User: The target is a prophage protein from Enterobacterales.

Target sequence: MDKLTPCEVADVLFNLSRMLEVAQMLICDPEGEDIGYELLGFAQQRAAKAANNIEGVNYARTAA

Starting nanobody, numbered sequentially along the chain: QVQLVESGGGSVQAGGSLRLSCAASGTGFIILVSGWFRQAPGKEREGVAALSNRRGSIYYADSVKGRFTVSLDNAKNTVYLQMNSLKPEDTALYYCAAAIVDEDDDDEDDAFFYWGQGTQVTVSA

Modelled complex:
């Protein structure tokens, strides 16, 4: 799995920030909360996947 | 790379109607969540309407309930906002936003968030 470049990391972080802003707005309204939690779940998944592409696994294999 | 392209904005008298469209460019994508947001100059951005394709949930801001309808055409990957009974306070730059997944991706929840550039809606008294 290839590492994310610095520009790609920045894009992921900006994307997460926008998605979380929308999720937070929707969760604060009872009628929007189902959609808000759905977006929150997507943000969590994207963040976890990005972290795995930056740290550890590919770096450790490349360094070895 | 998906792009969201809004259209349908313009000027209208109070009481009038407009239909905004937001087309996701390309093929091989599934829209999971989509919605419309707006921002008037000098004001905070606010949510207008949102729709979950997977869950069927729909959200409307209190200020637009009964007047605006959000919908999604999956075949065209296009999100619509039908705006009826428009008021001067509806004047704003309207943005489409969506969480979109590549339909060929093994991870169905690996969605990326996209925003359009916005389309201006102006409602005169």
């Amino acid at each position: 799995m290839d590492k994310l470049t610095p520009c790609e990391v920045a894009d992921v972080l900006f994307n997460l920030s926008r998605m979380l802003e929308v999720a937070q707005m929707l969760i604060c309204d009872p009628e929007g909360e189902d959609i808000g939690y759905e977006l929150l779940g997507f943000a969590q998944q994207r963040a976890a996947k990005a972290a795995n592409n930056i740290e550890g696994v590919n770096y450790a294999r490349t360094a070895a | 790379q998906v792009q969201l392209v809004e259209s349908g904005g313009g000027s209208v008298q109070a009481g009038g109607s407009l239909r905004l469209s937001c087309a996701a460019s390309g093929t091989g994508f599934i829209i999971l969540v989509s919605g419309w947001f707006r921002q008037a100059p000098g004001k905070e951005r606010e949510g207008v309407a949102a729709l979950s394709n997977r869950r069927g949930s729909i959200y409307y801001a209190d200020s637009v309930k009964g007047r605006f309808t959000v919908s999604l055409d999956n075949a065209k990957n296009t999100v619509y906002l039908q705006m009826n009974s428009l008021k001067p306070e509806d004047t704003a730059l309207y943005y489409c936003a969506a969480a979109i997944v590549d339909e060929d991706d093994d991870d169905e929840d690996d969605a990326f968030f996209y925003w359009g550039q916005g389309t201006q809606v102006t409602v005169s008294a």

Advisor: All structures and binding effects here are computed predictions, not experimental findings.

User: Is the nanobody predicted to bind worse after Phe113→Leu in CDR3?

Advisor: No, about the same, so Phe113 stays. Leucine keeps the backbone hydrogen bond to the target's Asn15 and lies against the same Arg18, Met19 and Val22, suggesting that this patch does not require a ring.

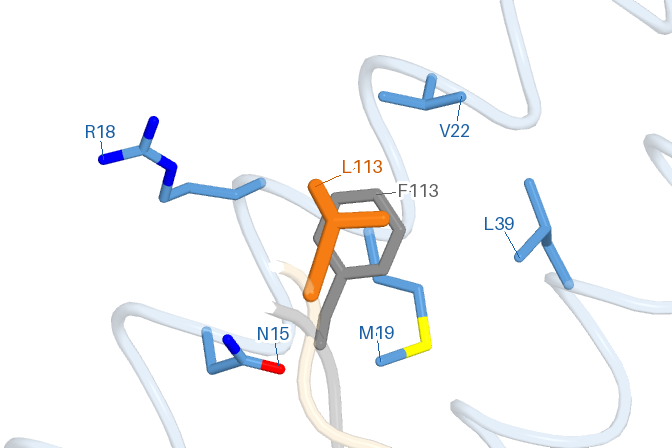
Phe113→Leu near Asn15, Arg18, Met19 and Val22, with the old side chain gray, the new one orange and target residues blue. These views use one predicted model apiece and draw its polar contacts as dashes; a bond that most other predictions lack is treated as absent in the text.

User: Would the CDR3 variant Ala111→Val be preferred over the running best?

Advisor: Yes, it is predicted to bind better and becomes the running best. Both residues touch the target's Phe42, which valine's larger hydrophobic side chain may cover more fully. A backbone hydrogen bond to the target's Arg46 goes, while the binder's Asp109 gains a salt bridge to Lys49.

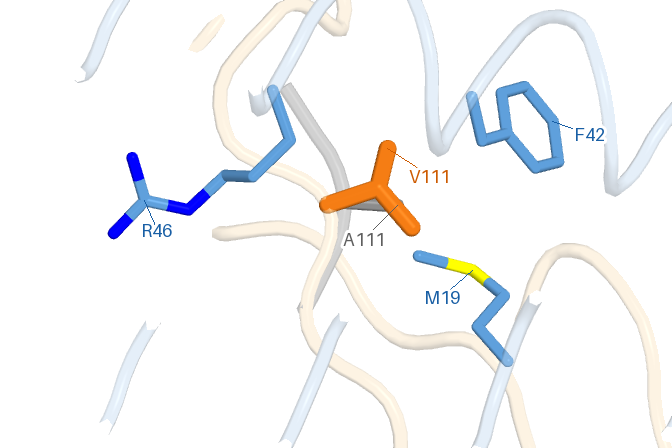
Ala111→Val beside the target's Met19, Phe42 and Arg46.

User: Label Asp109→Ser, also in CDR3, as gain, loss or neutral for predicted binding.

Advisor: Neutral, so Asp109 remains. Serine replaces the salt bridge to the target's Lys49 with a hydrogen bond and touches Gln45, which may compensate.

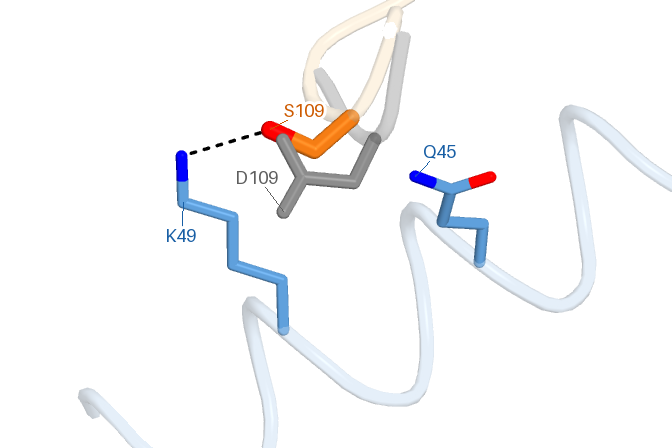
Asp109→Ser with the target's Gln45 and Lys49.

User: Does Leu32→Gly in CDR1, combined with Val111→Ala, favour or disfavour binding?

Advisor: The pair is predicted to disfavour it and is dropped. Glycine gives up leucine's contact with the target's Phe42, and alanine offers that ring less surface. Reversing the helpful valine mutation probably contributes, so glycine's share is unclear.

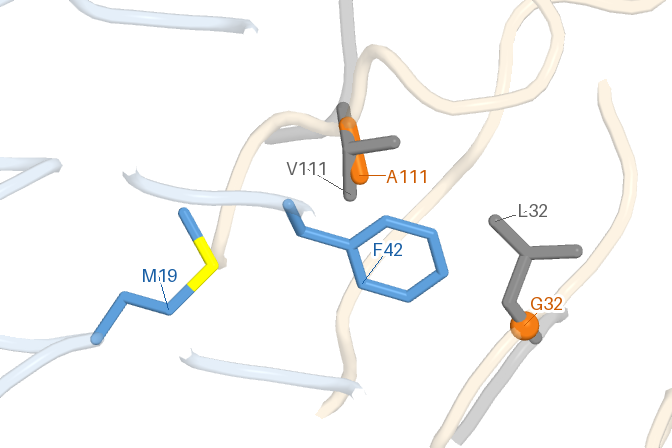
Leu32→Gly and Val111→Ala near the target's Met19 and Phe42.

User: Is predicted binding worse after Leu32→Phe?

Advisor: Yes, it is worse, and Leu32 stays. Both side chains meet the target's Phe42, so the contacts do not explain the loss. The rigid ring may fit less comfortably.

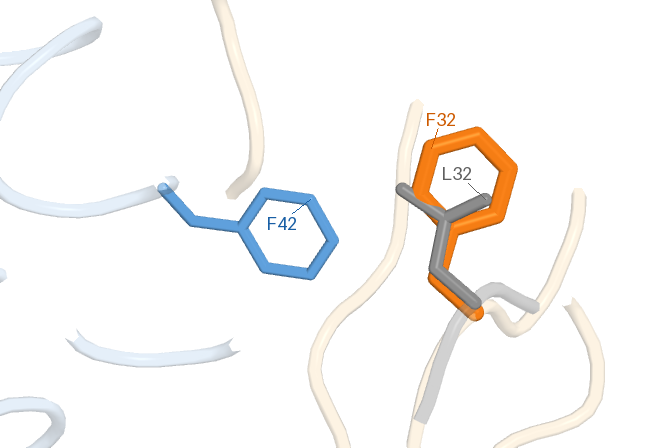
Leu32→Phe against the target's Phe42.

User: Would Ser52→Pro in CDR2 be preferred for engaging the target?

Advisor: No, the running best is predicted to bind far better. Proline touches the target's Ile35 but lacks the hydroxyl that hydrogen-bonds to Glu38. The binder's Arg55 also loses its salt bridge and hydrogen bond to Asp34, so proline may be distorting the loop.

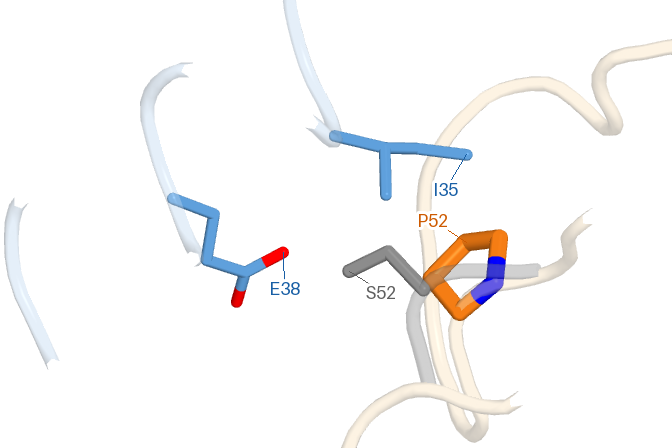
Ser52→Pro near the target's Ile35 and Glu38.

User: How would you label Ala50→Tyr in CDR2 together with Phe113→Trp?

Advisor: A predicted gain, and both are carried forward. Alanine touches the target's Leu26 and Ile35, whereas tyrosine spans Val22, Met25 and Leu26, displacing contacts from the binder's Phe37. Tryptophan keeps phenylalanine's partners and also reaches the target's Leu39. Larger rings plausibly fill this hydrophobic face better, though neither mutation can take sole credit.

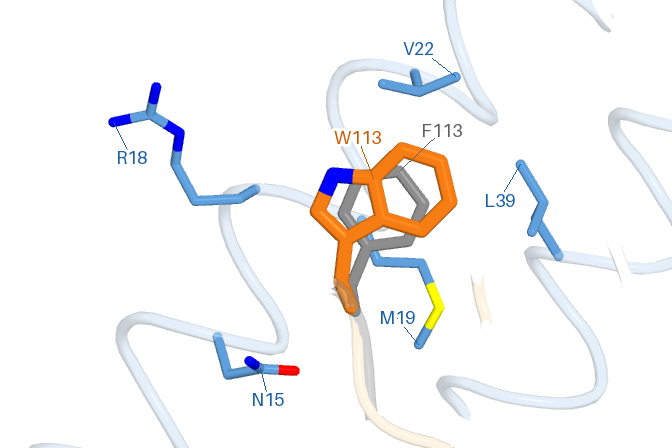
Phe113→Trp among the target's Asn15, Arg18, Met19, Val22 and Leu39.

User: Comment on how Ile58→Phe in CDR2, with Val111→Phe, affects binding.

Advisor: The pair is predicted to disfavour binding and is set aside. Either residue at 58 only grazes the target's Glu31 and Ile35. Phe111 keeps the target's Phe42 and adds Gln45. Crowding there is possible, but the contacts show no clear cause, and either mutation could be responsible.

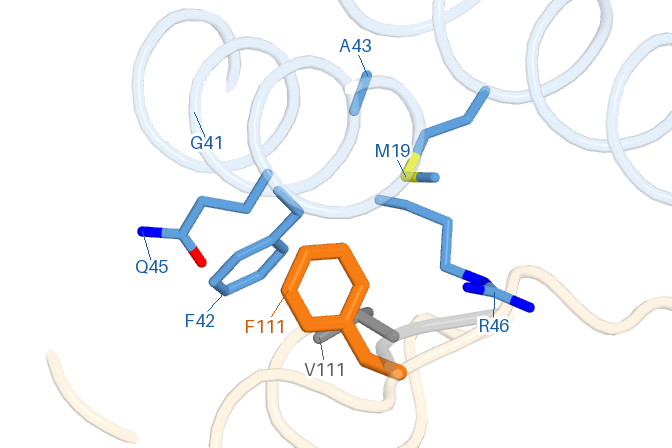
Val111→Phe near the target's Phe42, Gln45 and Arg46.

User: Does Leu32→Met make a worse binder than the running best?

Advisor: Yes, the prediction is worse, so leucine stays. Methionine still touches the target's Phe42. With phenylalanine also falling short, leucine's shape seems to matter beyond its hydrophobicity.

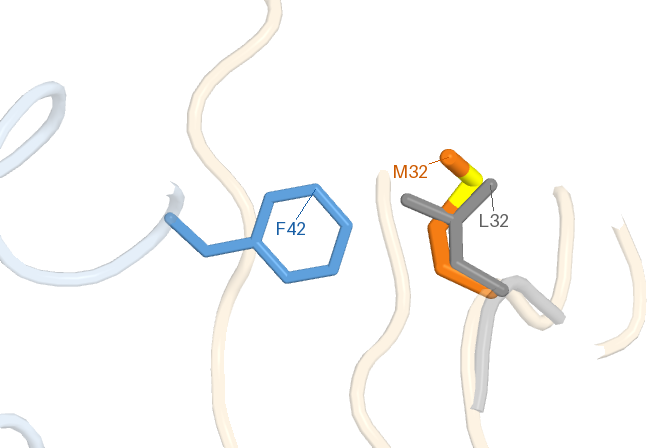
Leu32→Met against the target's Phe42.

User: Would a variant with Asp110→Glu and Phe112→Met in CDR3 be preferred?

Advisor: No, neither design is predicted to bind better, and the running best stands. Glutamate keeps the salt bridge to the target's Lys49 but loses the one to Arg46. Methionine retains phenylalanine's contact with Arg46 and adds Val12 and Asn15. The effects may cancel, or both may be small.

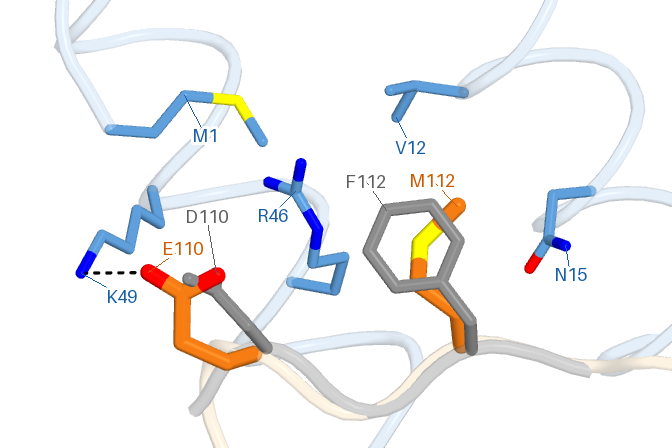
Asp110→Glu and Phe112→Met near the target's Val12, Asn15, Arg46 and Lys49.

User: Is Tyr59→Ser in CDR2, with Asp110→Asn, a gain, a loss or neutral?

Advisor: A large predicted loss, so neither is kept. Tyrosine rests across the target's Met25, Leu26, Asp29, Glu31 and Gly32, a surface serine hardly reaches. Asparagine hydrogen-bonds to the target's Arg46 but forfeits the salt bridges to it and Lys49. Lost ring coverage and lost charge could both contribute.

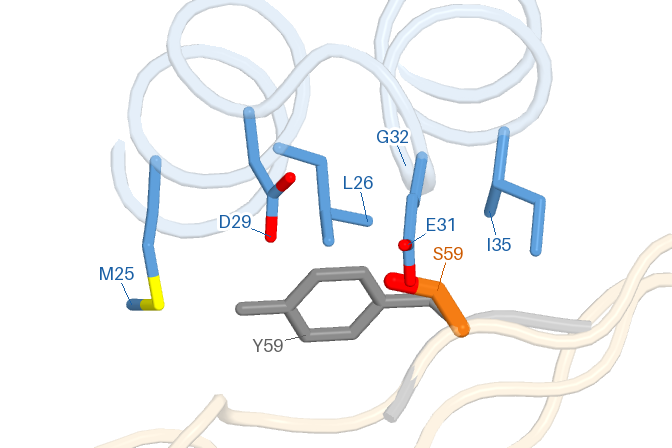
Tyr59→Ser near the target's Met25, Leu26, Asp29, Glu31 and Gly32.

User: Does Phe112→Val favour or disfavour binding?

Advisor: It is predicted to favour binding, giving a new running best. Valine touches the target's Arg46 just as phenylalanine does, and the binder's Asp110 even loses its salt bridge to Lys49. The contacts leave the gain unexplained, though a compact side chain might help the loop settle.

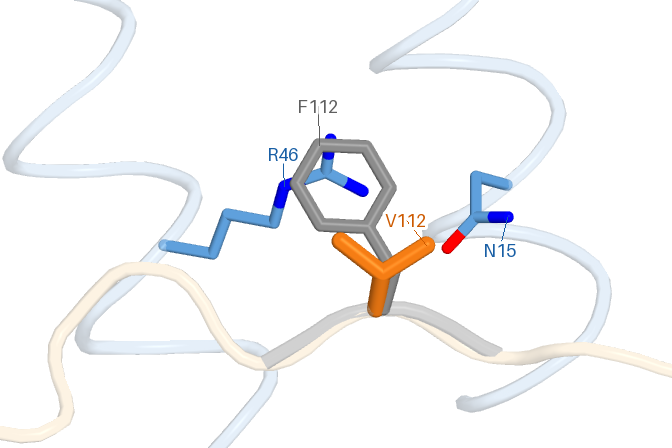
Phe112→Val beside the target's Asn15 and Arg46.

User: Is binding expected to be worse after Tyr50→Ala and Arg55→Ser in CDR2?

Advisor: Yes, it is predicted to be worse, and both are discarded. Alanine loses the target's Val22 and Leu26 and only brushes Ile35, although the binder's Phe37 regains some of that surface. Serine hydrogen-bonds to the target's Glu38 but cannot replace arginine's salt bridge to Asp34. Either loss could matter.

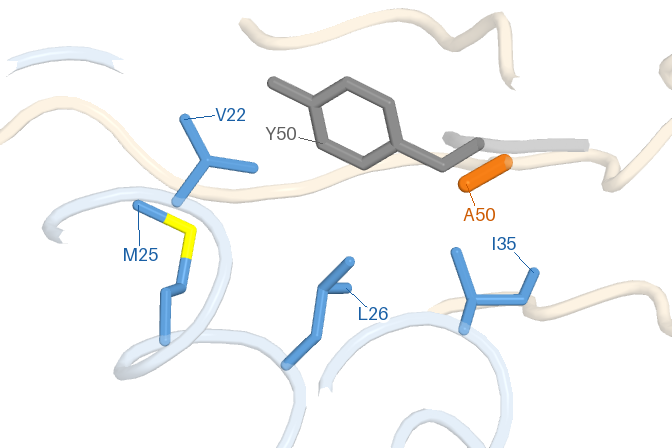
Tyr50→Ala near the target's Val22, Met25, Leu26 and Ile35.

User: Would Leu51→Ile in CDR2 be preferred over the running best?

Advisor: No, the predictions are about level, so Leu51 remains. Both isomers make only glancing contact with the target's Ile35, presumably leaving little to change.

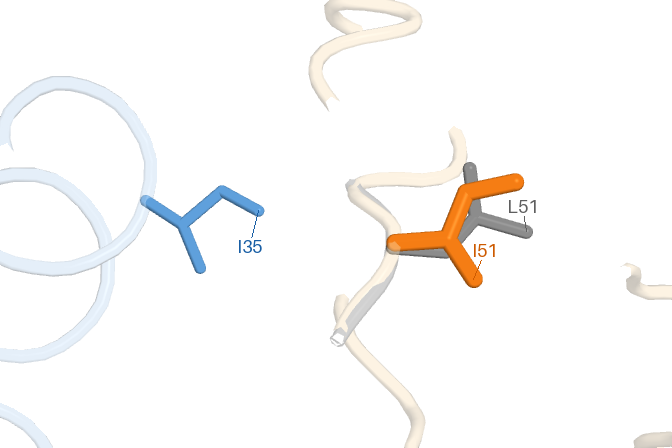
Leu51→Ile near the target's Ile35.

User: Label the CDR2 variant Ser57→Asp as gain, loss or neutral.

Advisor: Neutral in the predictions, and Ser57 stays. Aspartate still touches the target's Ile35 but trades a hydrogen bond to Asp34 for a like charge beside it. That would usually be unfavourable, and the contacts do not explain the tolerance.

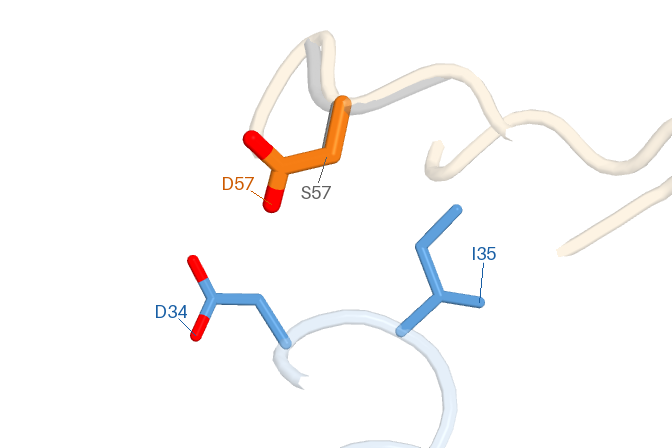
Ser57→Asp beside the target's Asp34 and Ile35.

User: Comment on whether Asp110→Glu alone favours or disfavours binding.

Advisor: It is predicted to do neither, so Asp110 is retained. The longer acid gives up the salt bridge to the target's Arg46 and lies against Lys49 instead, suggesting that this particular bridge is dispensable.

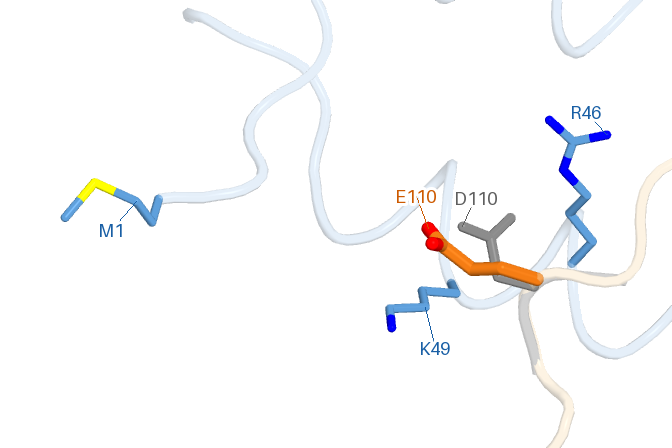
Asp110→Glu near the target's Arg46 and Lys49.

User: Is the nanobody a worse binder after Tyr59→Phe?

Advisor: No, predicted binding is about the same, and Tyr59 stays. Phenylalanine covers the target's Met25, Leu26, Asp29 and Gly32 as tyrosine does, and adds Glu31. The hydroxyl appears unnecessary.

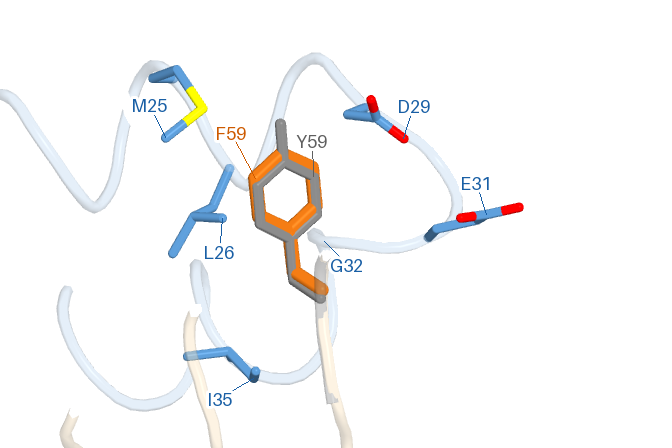
Tyr59→Phe against the target's Met25, Leu26, Asp29, Glu31 and Gly32.

User: Would Trp113→Ile be preferred for engaging the target?

Advisor: No, the running best is predicted to bind far better. Isoleucine keeps the target's Asn15, Arg18, Met19 and Val22 but misses Leu39, while the binder's Ala99 and Val112 lose touch with Phe42 and Arg46. Leucine matches phenylalanine in the starting design, so the cost may reflect tryptophan's extra reach or isoleucine's branching next to the backbone.

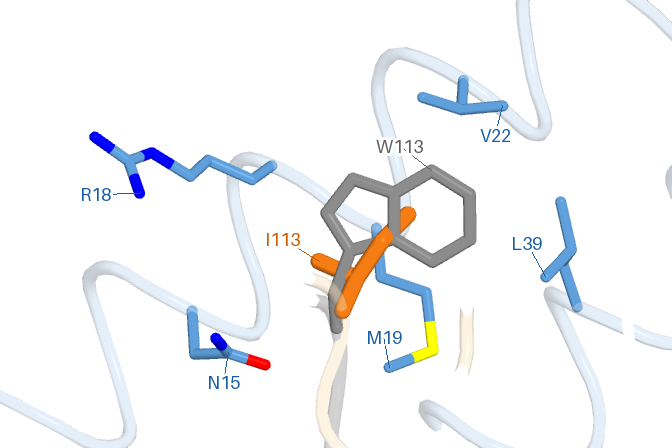
Trp113→Ile among the target's Asn15, Arg18, Met19, Val22 and Leu39.

User: Which design is best overall?

Advisor: The one carrying Ala50→Tyr, Ala111→Val, Phe112→Val and Phe113→Trp. It is predicted to bind far better than the start, with a confidently modelled interface.

Final sequence: QVQLVESGGGSVQAGGSLRLSCAASGTGFIILVSGWFRQAPGKEREGVAYLSNRRGSIYYADSVKGRFTVSLDNAKNTVYLQMNSLKPEDTALYYCAAAIVDEDDDDEDDVVWYWGQGTQVTVSA

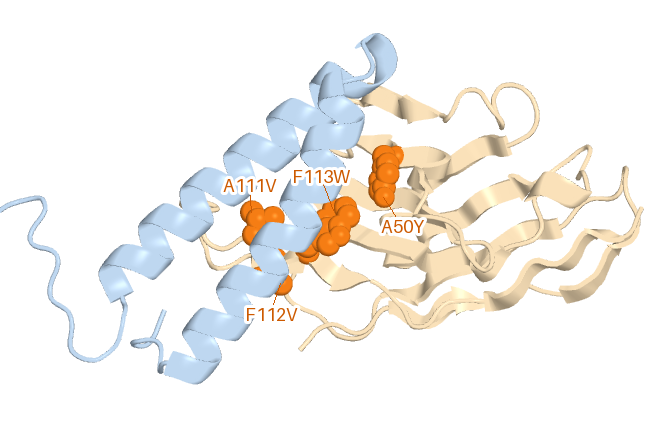
The final complex, with the target pale blue, the binder pale orange and side chains that differ from the start as orange spheres.

User: What does this target want from a binder?

Advisor: The predictions favour well-fitted hydrophobic cover for its helices. On the binder, that means Trp113 reaching the target's Met19, Val22 and Leu39, Tyr50 over Val22, Leu26 and Ile35, and tyrosine or phenylalanine at 59 over Met25 and Leu26. The target's Phe42 is best served by the binder's Leu32 and Val111, and its Arg46 by compact Val112.

The favoured designs also keep the binder's Ser52 and Arg55 facing the target's Glu38 and Asp34, while binder positions 51, 57, 109 and 110 tolerate the single mutations tried. The predictions argue against proline at 52, isoleucine at 113, and phenylalanine or methionine at 32. Shrinking the rings at 50 or 59 and placing phenylalanine at 111 also look unfavourable, though that evidence comes only from paired mutations.